A phenylalanine, the only aromatic residue in a largely helical site, lies among aliphatic and polar side chains on the target, a phage tail assembly chaperone protein (E, or 41 or 14) from Succinivibrionaceae. The binder is an antibody Fv, with residues numbered sequentially along each chain. All structures and effects on binding are computational predictions, and none has been measured experimentally.

The target sequence is: MSYLEQIKSLKFKISKVTVDGVDFYLRELSGKARIDFENEKDLQLRVLKMMHASLCDADGNLTEKPEDFNAFMESVPNKVLNALVNAFSALNITSETSLKN

The starting design is: VH: EVQLVQSGAEVKKPGSSVKVSCKASGGNFLLSTISWVRQAPGQGLEWMGAIITPQGITNYAQKFQGRVTITADESTSTAYMELSSLRSEDTAVYYCARGILFVYVLLYWGQGTLVTVSS VL: NFMLTQPHSVSESPGKTVTISCTRSSGSITSKRVQWYQQRPGSAPTTVIYENSNRPSGVPDRFSGSIDSSSNSASLTISGLKTEDEADYYCQSVDSGGTNYVFGGGTKLTVL

Co-folded model of the target and the binder:
């Protein structure tokens, strides 16, 4: 089995976020997706675009396109945005504390 | 406009603890990492650790593991660094610095807090 | 872990160009991005270069950053030196996991 075949068997993590009864899903970013956002020089905007790109359905299929970012940001309530950013961060961060258990 | 304002200078006895605050204004605190960096007199910059503010996840430099505690209060946009079991070699200026989530630059720096440890 | 090694001091005349090196002891300099900070006496550090070569708003274009994979190093280049550039300069990167930040030892730039 090739290295690429072994990697393809790994699943992306999915996180569910519920705000006021509405469910949202985020998928772990691929290594390629992280690199693709390096073109965005506004560092806060880069993180928001990365979060937007990780939105998915319950099965992990990505649902948002880059051209929809501005419309998404204009329509999303601040409460939902904060919850999504928190979930996005937790999904993609490595913790040294978890490694010591 | 992002600003980081730190608490004032402190004089401490050996064996005690110090807690320095860092209040962020401007920008979205939820997208931040807050690092603590110290600088002893005449010495270079030394990273102590960081907190990822939305989650409260911390990472500490090996040298400070067990002595440093970094926390944040999202409601006041304030991060804290507590250093225990102080010694004279802990005399330094302590900086907080704000990075952006998943980006490793420390873009904005506080003014620094002098902590003097003397008997 | 790794170290970032900088010359202790460099000096050059106003109007000239200086280059400050930052060599990574283990792992590739290209695996994680390099930042550069300026610290004037009595002041907090400020960012002059991030992610190898980008300048924050307000940093003059006479400041530039580069990477050399063959020497496993980063460089900060300051052209058209001014007396106000006299400061300490630090490079910084992270370990392979992105969890531990490492500063270089710092370089004192004197403009004579």
């Amino acid at each position: 089995m090739s290295y690429l075949e072994q990697i393809k068997s790994l699943k992306f993590k999915i996180s569910k976020v519920t705000v006021d009864g509405v469910d949202f899903y985020l998928r772990e970013l691929s290594g390629k997706a992280r690199i693709d956002f390096e073109n965005e020089k506004d560092l806060q905007l880069r993180v928001l675009k990365m979060m937007h790109a990780s939105l998915c359905d319950a099965d992990g299929n990505l649902t948002e396109k880059p051209e929809d970012f501005n419309a998404f940001m204009e329509s999303v309530p601040n409460k939902v945005l904060n919850a999504l950013v928190n979930a996005f961060s937790a999904l993609n961060i490595t913790s040294e504390t978890s490694l010591k258990n | 406009e992002v600003q980081l304002v730190q608490s004032g200078a402190e004089v401490k006895k050996p064996g005690s603890s110090v807690k320095v605050s860092c209040k962020a204004s401007g920008g979205n605190f939820l997208l931040s990492t807050i690092s603590w960096v110290r600088q002893a007199p005449g010495q270079g910059l030394e990273w102590m650790g960081a907190i990822i503010t939305p989650q409260g996840i911390t990472n500490y430099a090996q040298k400070f593991q067990g002595r440093v505690t970094i926390t944040a209060d999202e409601s006041t946009s304030t991060a804290y660094m507590e250093l225990s079991s102080l010694r004279s070699e802990d005399t330094a200026v302590y900086y907080c610095a704000r990075g952006i989530l998943f980006v490793y630059v420390l873009l904005y720096w506080g003014q620094g807090t002098l902590v003097t440890v003397s008997s | 872990n790794f170290m970032l090694t900088q010359p202790h001091s460099v000096s050059e005349s106003p109007g000239k160009t200086v280059t400050i090196s930052c060599t990574r002891s283990s792992g590739s300099i290209t695996s994680k991005r390099v930042q550069w900070y300026q610290q004037r006496p009595g002041s907090a550090p400020t960012t002059v270069i991030y992610e190898n070569s980008n300048r924050p708003s307000g940093v003059p274009d006479r400041f530039s950053g580069s990477i050399d994979s063959s020497s496993n190093s980063a460089s900060l280049t300051i052209s058209g030196l001014k007396t106000e550039d006299e400061a300490d300069y630090y490079c910084q990167s992270v370990d392979s996991g992105g969890t531990n930040y490492v500063f270089g030892g710092g370089t004192k730039l004197t403009v004579l």

Binder residues carry the prefix VH or VL, and unprefixed residues belong to the target. At the start, CDR-H3 spans two helical patches, one around Leu43 and Val47 and the other around Phe88 and Ile93. CDR-H1 meets Leu48, Asn82 and Val85, while CDR-H2 lies along the stretch from Asn86 to Ile93. Salt bridges join VL Arg33 to Glu38 and VL Glu51 to Arg46. Each candidate is made from, and compared with, the best design so far, called the template.

The first candidate combines VH F102R with VL T99N and scores below the template. VH Phe102, in CDR-H3, rests against Phe88, Asn92 and Ile93, whereas VL Thr99, in CDR-L3, has no stable contact. The candidate cannot be placed reliably on the target, so its contacts are unknown. The cost of burying a charge among nonpolar side chains is a plausible cause, although the two mutations are not separated.

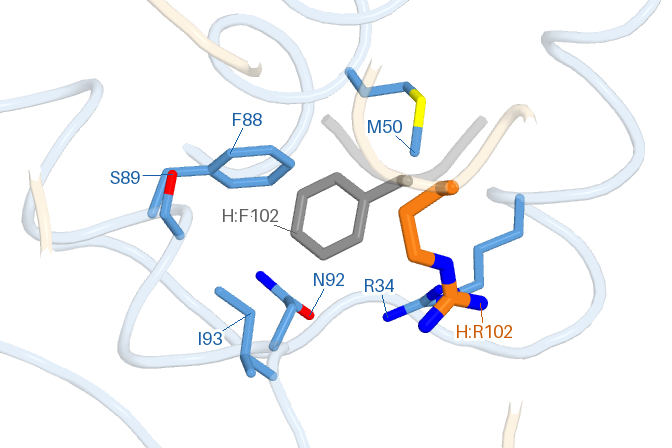
VH F102R is laid onto the earlier design's pose near Phe88, Asn92 and Ile93, with the old side chain in gray, the new one in orange and target residues in blue. Only one of the repeated predictions is pictured each time, with dashes for its possible hydrogen bonds; some don't hold up in repeat predictions, and the text doesn't count them.

VH F102L is predicted to be beneficial and enters the template. The leucine keeps Phe88 and Asn92 as partners and exchanges Ile93 for Met50. The pose also shifts: VH Ile100 reaches Val47, VH Pro54 meets Val85, and the backbone of VH Leu30 forms a hydrogen bond with Gln44. A smaller side chain that remains hydrophobic may allow the neighbouring loops to settle more closely against the helices.

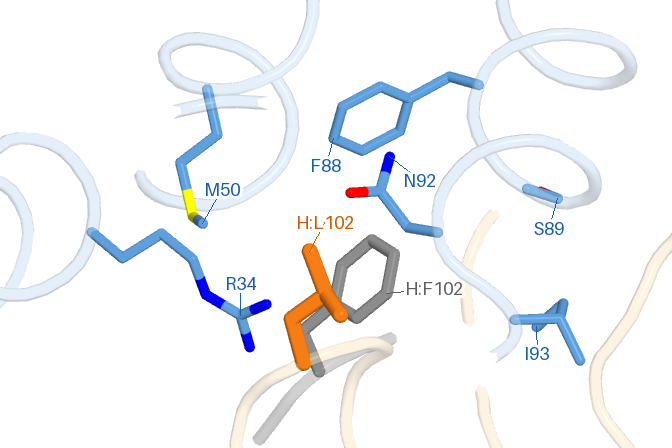
VH F102L is shown with Met50, Phe88, Asn92 and Ile93 of the target.

In CDR-H1, VH S32Q is predicted to be neutral, and the template keeps its serine. That serine only grazes Gln44, while the longer glutamine forms a hydrogen bond with it. Elsewhere, VH Ile57 gains contact with Ser89 and VH Pro54 loses Val85. A new hydrogen bond between polar side chains replaces bonds that both could make with water, which may explain the lack of a net gain.

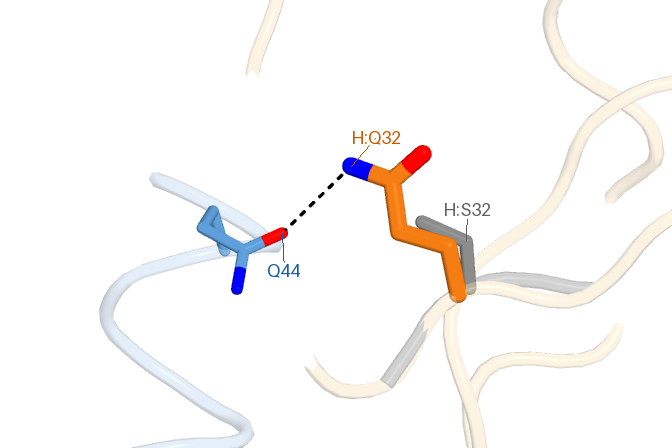
VH S32Q is shown beside Gln44 of the target.

The candidate carrying VH I100N scores far below the template. VH Ile100, in CDR-H3, lies against Leu43, Gln44 and Val47, and with asparagine in its place the model finds no dependable binding arrangement. The two side chains are broadly similar in size but differ sharply in polarity. This patch therefore appears to need hydrocarbon cover, since its leucine and valine side chains offer an amide no hydrogen bonds.

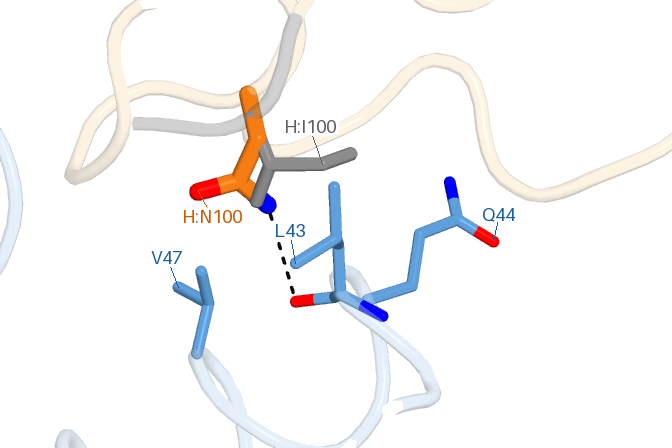
VH I100N is shown with Leu43, Gln44 and Val47 of the target.

Together, VH I100V, VH L107M and VL E51Q are predicted to be severely damaging, and none is retained. In the template, both CDR-H3 residues contact Leu43, and VL Glu51, in CDR-L2, pairs with Arg46. The candidate's pose is too uncertain to interpret. Valine shortens one hydrophobic side chain, methionine makes another more flexible, and glutamine removes the charge needed for the salt bridge. Any of these could contribute to the loss.

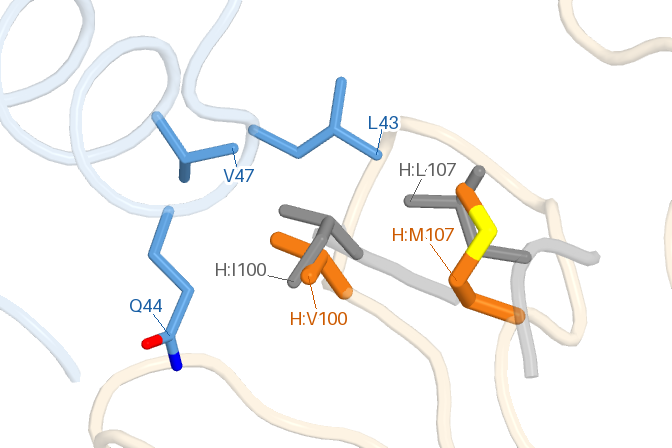
VH I100V and VH L107M are shown near Leu43, Gln44 and Val47 of the target.

With VL E51H alone, the candidate is expected to be a much weaker binder. The original glutamate bridges to Arg46 but also lies near Glu38, which carries the same charge. Histidine, mostly uncharged at neutral pH, should remove both the attraction and the repulsion, and it yields no trustworthy pose. The pairing with Arg46 seems to outweigh any penalty from Glu38, although a poor fit of the ring could also matter. The glutamate stays.

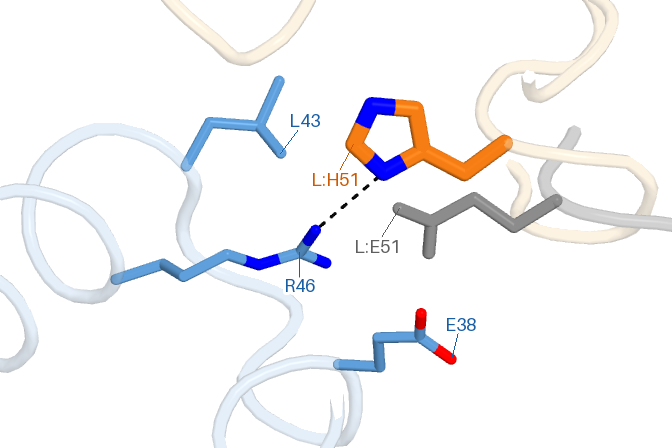
VL E51H is shown with Glu38, Leu43 and Arg46 of the target.

VH N28L, in CDR-H1, scores above the template and is carried forward. The asparagine makes only marginal contact with Gln44, and the leucine has no persistent partner at all, so direct contacts do not explain the gain. Further along the loop, VH Leu30 gains Leu48 and Leu81 and VH Leu31 gains Met51, while in CDR-H2 VH Pro54 loses Val85. The mutation may act indirectly, by changing how CDR-H1 presents its other leucines.

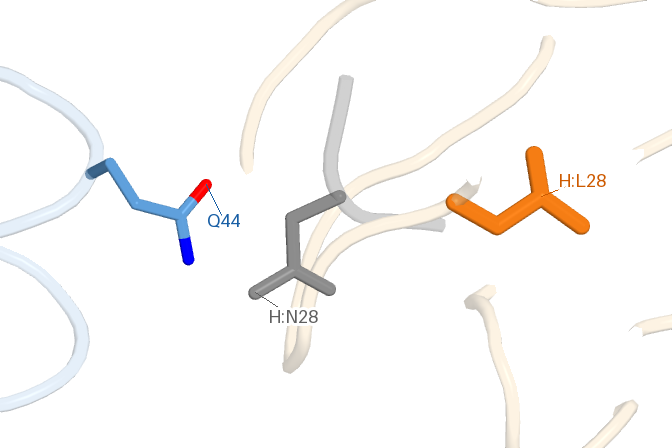
VH N28L is shown near Gln44 of the target.

The combination of VH L101F, VL S96K and VL G98S is predicted to be advantageous, and all three join the template. In CDR-H3, VH Phe101 keeps the leucine's contacts with Phe88, Ser89 and Ile93 and adds Asn92. The two CDR-L3 positions, previously without stable contacts, now just reach the target, VL Lys96 at Leu99 and VL Ser98 at Glu96. VH Leu31 loses Met51 and VH Ile52 loses Ser89, but a potentially repulsive approach of VL Lys32 to Arg34 also disappears. The larger ring plausibly fills the space beside Phe88 better, though the gain cannot be assigned to one mutation.

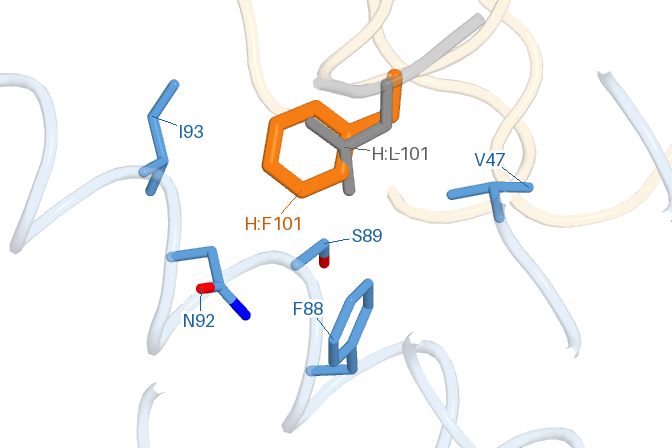
VH L101F is shown with Phe88, Ser89, Asn92 and Ile93 of the target.

For VH P54S, in CDR-H2, the predicted effect is deleterious, so the proline remains. It has no lasting target contact in this template, whereas serine forms a hydrogen bond with Ser89. The binder moves, and CDR-H1 gains contacts with Gln44 and Asn82 while VL Glu51 draws away from Glu38. However, VH Gln55 no longer rests against Asn86, nor VH Leu102 against Asn92. Proline restricts the backbone, and its value here may lie in holding the shape of the loop.

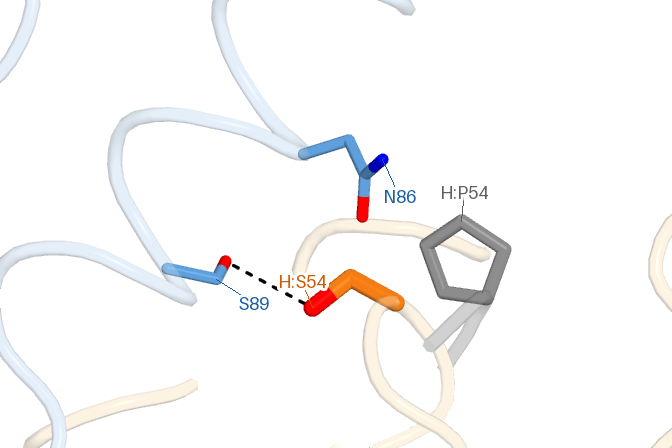
VH P54S is shown near Asn86 and Ser89, with the old binder laid onto the new pose.

VH L28Y scores about level with the template and is not adopted. Neither leucine nor tyrosine engages the target consistently from this CDR-H1 position. The extra bulk and the hydroxyl group presumably find room without finding a useful partner.

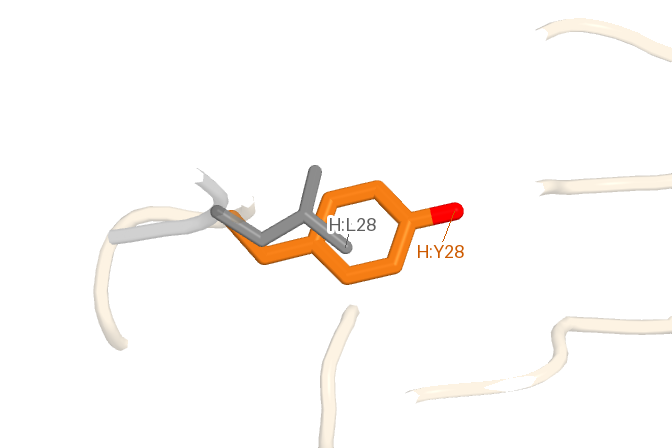
VH L28Y is shown with no target residue close enough to be drawn.

Pairing VH F101V with VL G97E gives a candidate that is expected to be a far weaker binder, and both mutations are discarded. Where the phenylalanine covers Phe88, Ser89, Asn92 and Ile93, valine reaches only Ile93. In CDR-L3, the glycine's glancing contacts with Glu96 and Leu99 give way to an equally faint one between the glutamate and Thr97. VH Leu102 also trades Met50 for Ile93, and VH Leu31 gains Leu48. Lost packing around Phe88 is a likely cause, but replacing a flexible glycine with an acid near Glu96 may add to the damage.

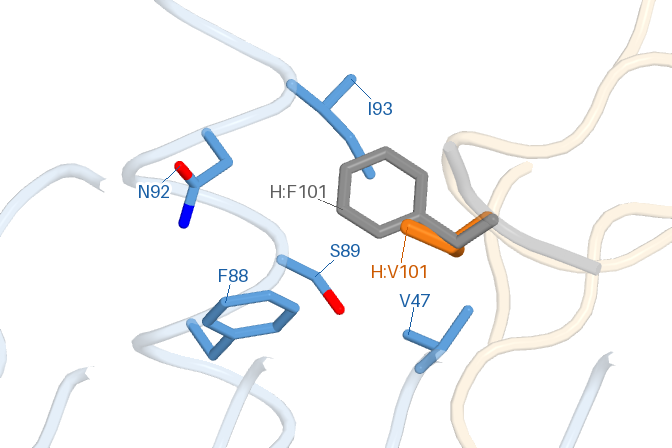
VH F101V is shown with Phe88, Ser89, Asn92 and Ile93 of the target.

A candidate with VH T53I and VH L107E scores above the template and replaces it. Neither threonine nor isoleucine at VH position 53, in CDR-H2, holds a contact with the target. In CDR-H3, the leucine lies against Leu43, which the glutamate merely brushes. Elsewhere, VH Leu28 now rests on Gln44 and bonds to it through the backbone, and VH Leu30 gains Asn82. Packing is lost between VH Leu31 and Val47, VH Gln55 and Asn86, and VH Phe101 and Asn92. Contacts at the mutated positions do not account for the gain, which may reflect a better seating of CDR-H1, and neither mutation can be credited alone.

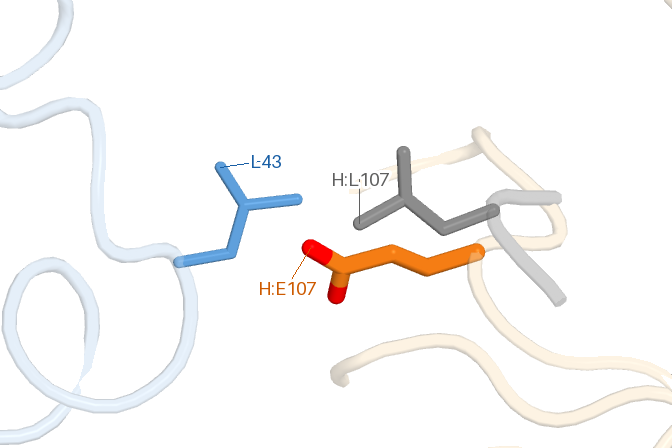
VH L107E is shown beside Leu43 of the target.

VH L30K is predicted to be tolerated without benefit, leaving the template unchanged. The lysine preserves this CDR-H1 position's contacts with Asn82 and Val85 and adds a hydrogen bond to Asn86. Its methylene chain can apparently stand in for leucine, while the new bond may only repay the cost of partly removing the charged tip from water.

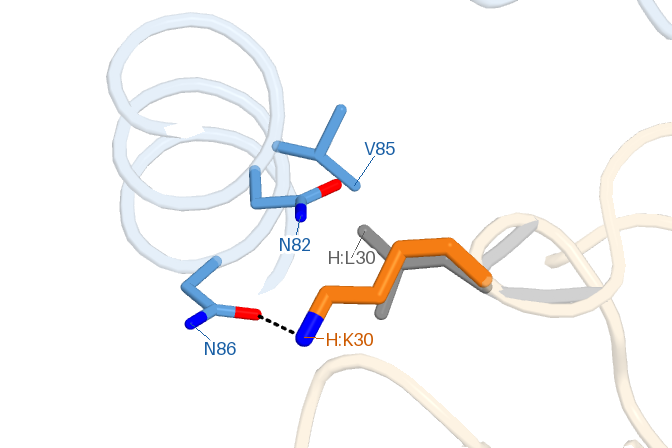
VH L30K is shown with Asn82, Val85 and Asn86 of the target.

The single mutation VH F101T is predicted to be strongly deleterious and is rejected. In the current template the ring lies against Val47, Val85, Phe88 and Ser89, linking the two helical patches. Threonine replaces this packing with a hydrogen bond to Ser89. As with the valine candidate, a small, branched side chain seems unable to fill the space, and here no second mutation clouds the comparison.

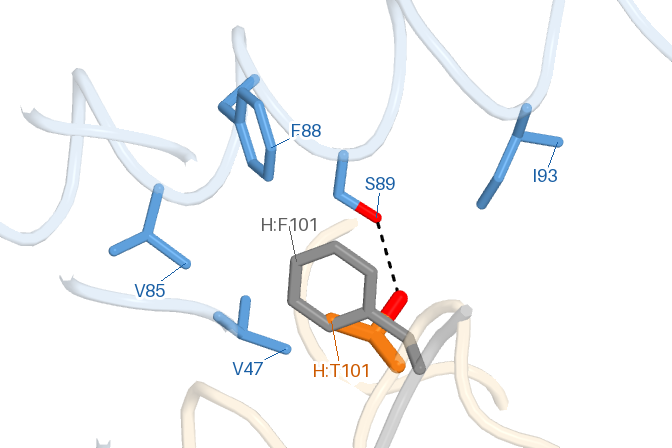
VH F101T is shown with Val47, Val85, Phe88 and Ser89 of the target.

The reversion VH L28N is predicted to be neutral, and the template retains leucine. Asparagine keeps the backbone hydrogen bond to Gln44 but loses the packing against it, while VH Phe101 gains Ile93. The earlier advantage of leucine thus appears to depend on the surrounding sequence. With the loop held through its backbone, the choice of side chain may matter little.

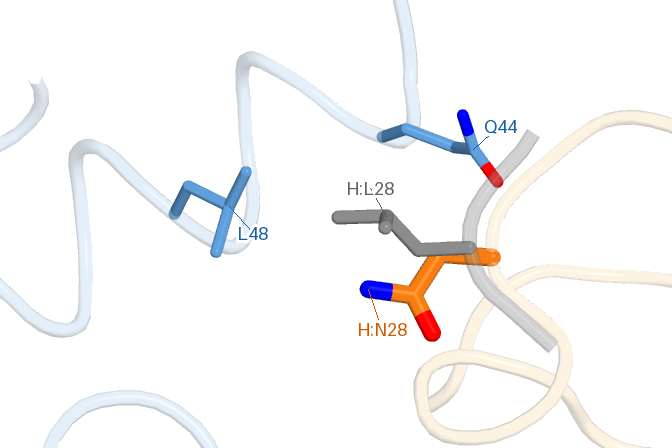
VH L28N is shown near Gln44 and Leu48 of the target.

The best design overall carries VH N28L, T53I, L101F, F102L and L107E together with VL S96K and G98S. It scores far above the starting design, and its interface is modelled with confidence.

Its sequence is: VH: EVQLVQSGAEVKKPGSSVKVSCKASGGLFLLSTISWVRQAPGQGLEWMGAIIIPQGITNYAQKFQGRVTITADESTSTAYMELSSLRSEDTAVYYCARGIFLVYVLEYWGQGTLVTVSS VL: NFMLTQPHSVSESPGKTVTISCTRSSGSITSKRVQWYQQRPGSAPTTVIYENSNRPSGVPDRFSGSIDSSSNSASLTISGLKTEDEADYYCQSVDKGSTNYVFGGGTKLTVL

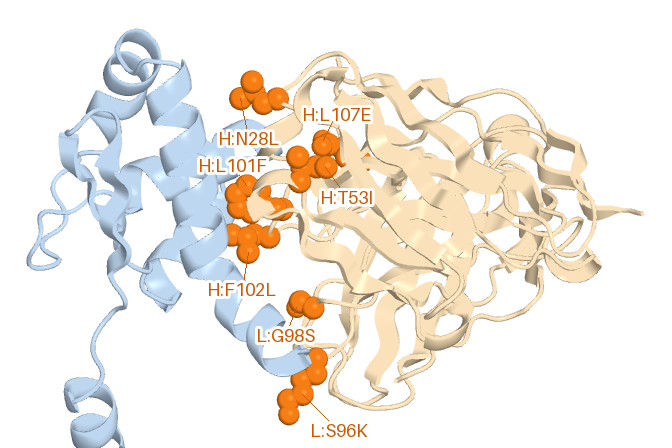
The whole final complex is shown with the target in pale blue, the binder in pale orange and the side chains that differ from the start as orange spheres.

The predictions favor a binder that lays a hydrophobic CDR-H3 across both helical patches. This means isoleucine at VH 100 against Leu43, Gln44 and Val47, a large nonpolar residue such as phenylalanine at VH 101 between Val47 and Phe88, and leucine in preference to phenylalanine at VH 102, beside Phe88 and Ile93. Around this core, they favor glutamate at VL 51 opposite Arg46 and proline at VH 54. The salt bridge from VL Arg33 to Glu38 and the hydrogen bonds of VH Gln55 and VH Arg98 also belong to the modelled interface, although no mutation tests them. CDR-H1 is more permissive, accepting tyrosine or, in the final design, asparagine at VH 28, lysine at VH 30 and glutamine at VH 32. The changes to avoid are smaller or polar side chains at VH 100 and 101, probably a charge at VH 102, loss of the acid facing Arg46, and any exchange of core packing or loop rigidity for an isolated hydrogen bond.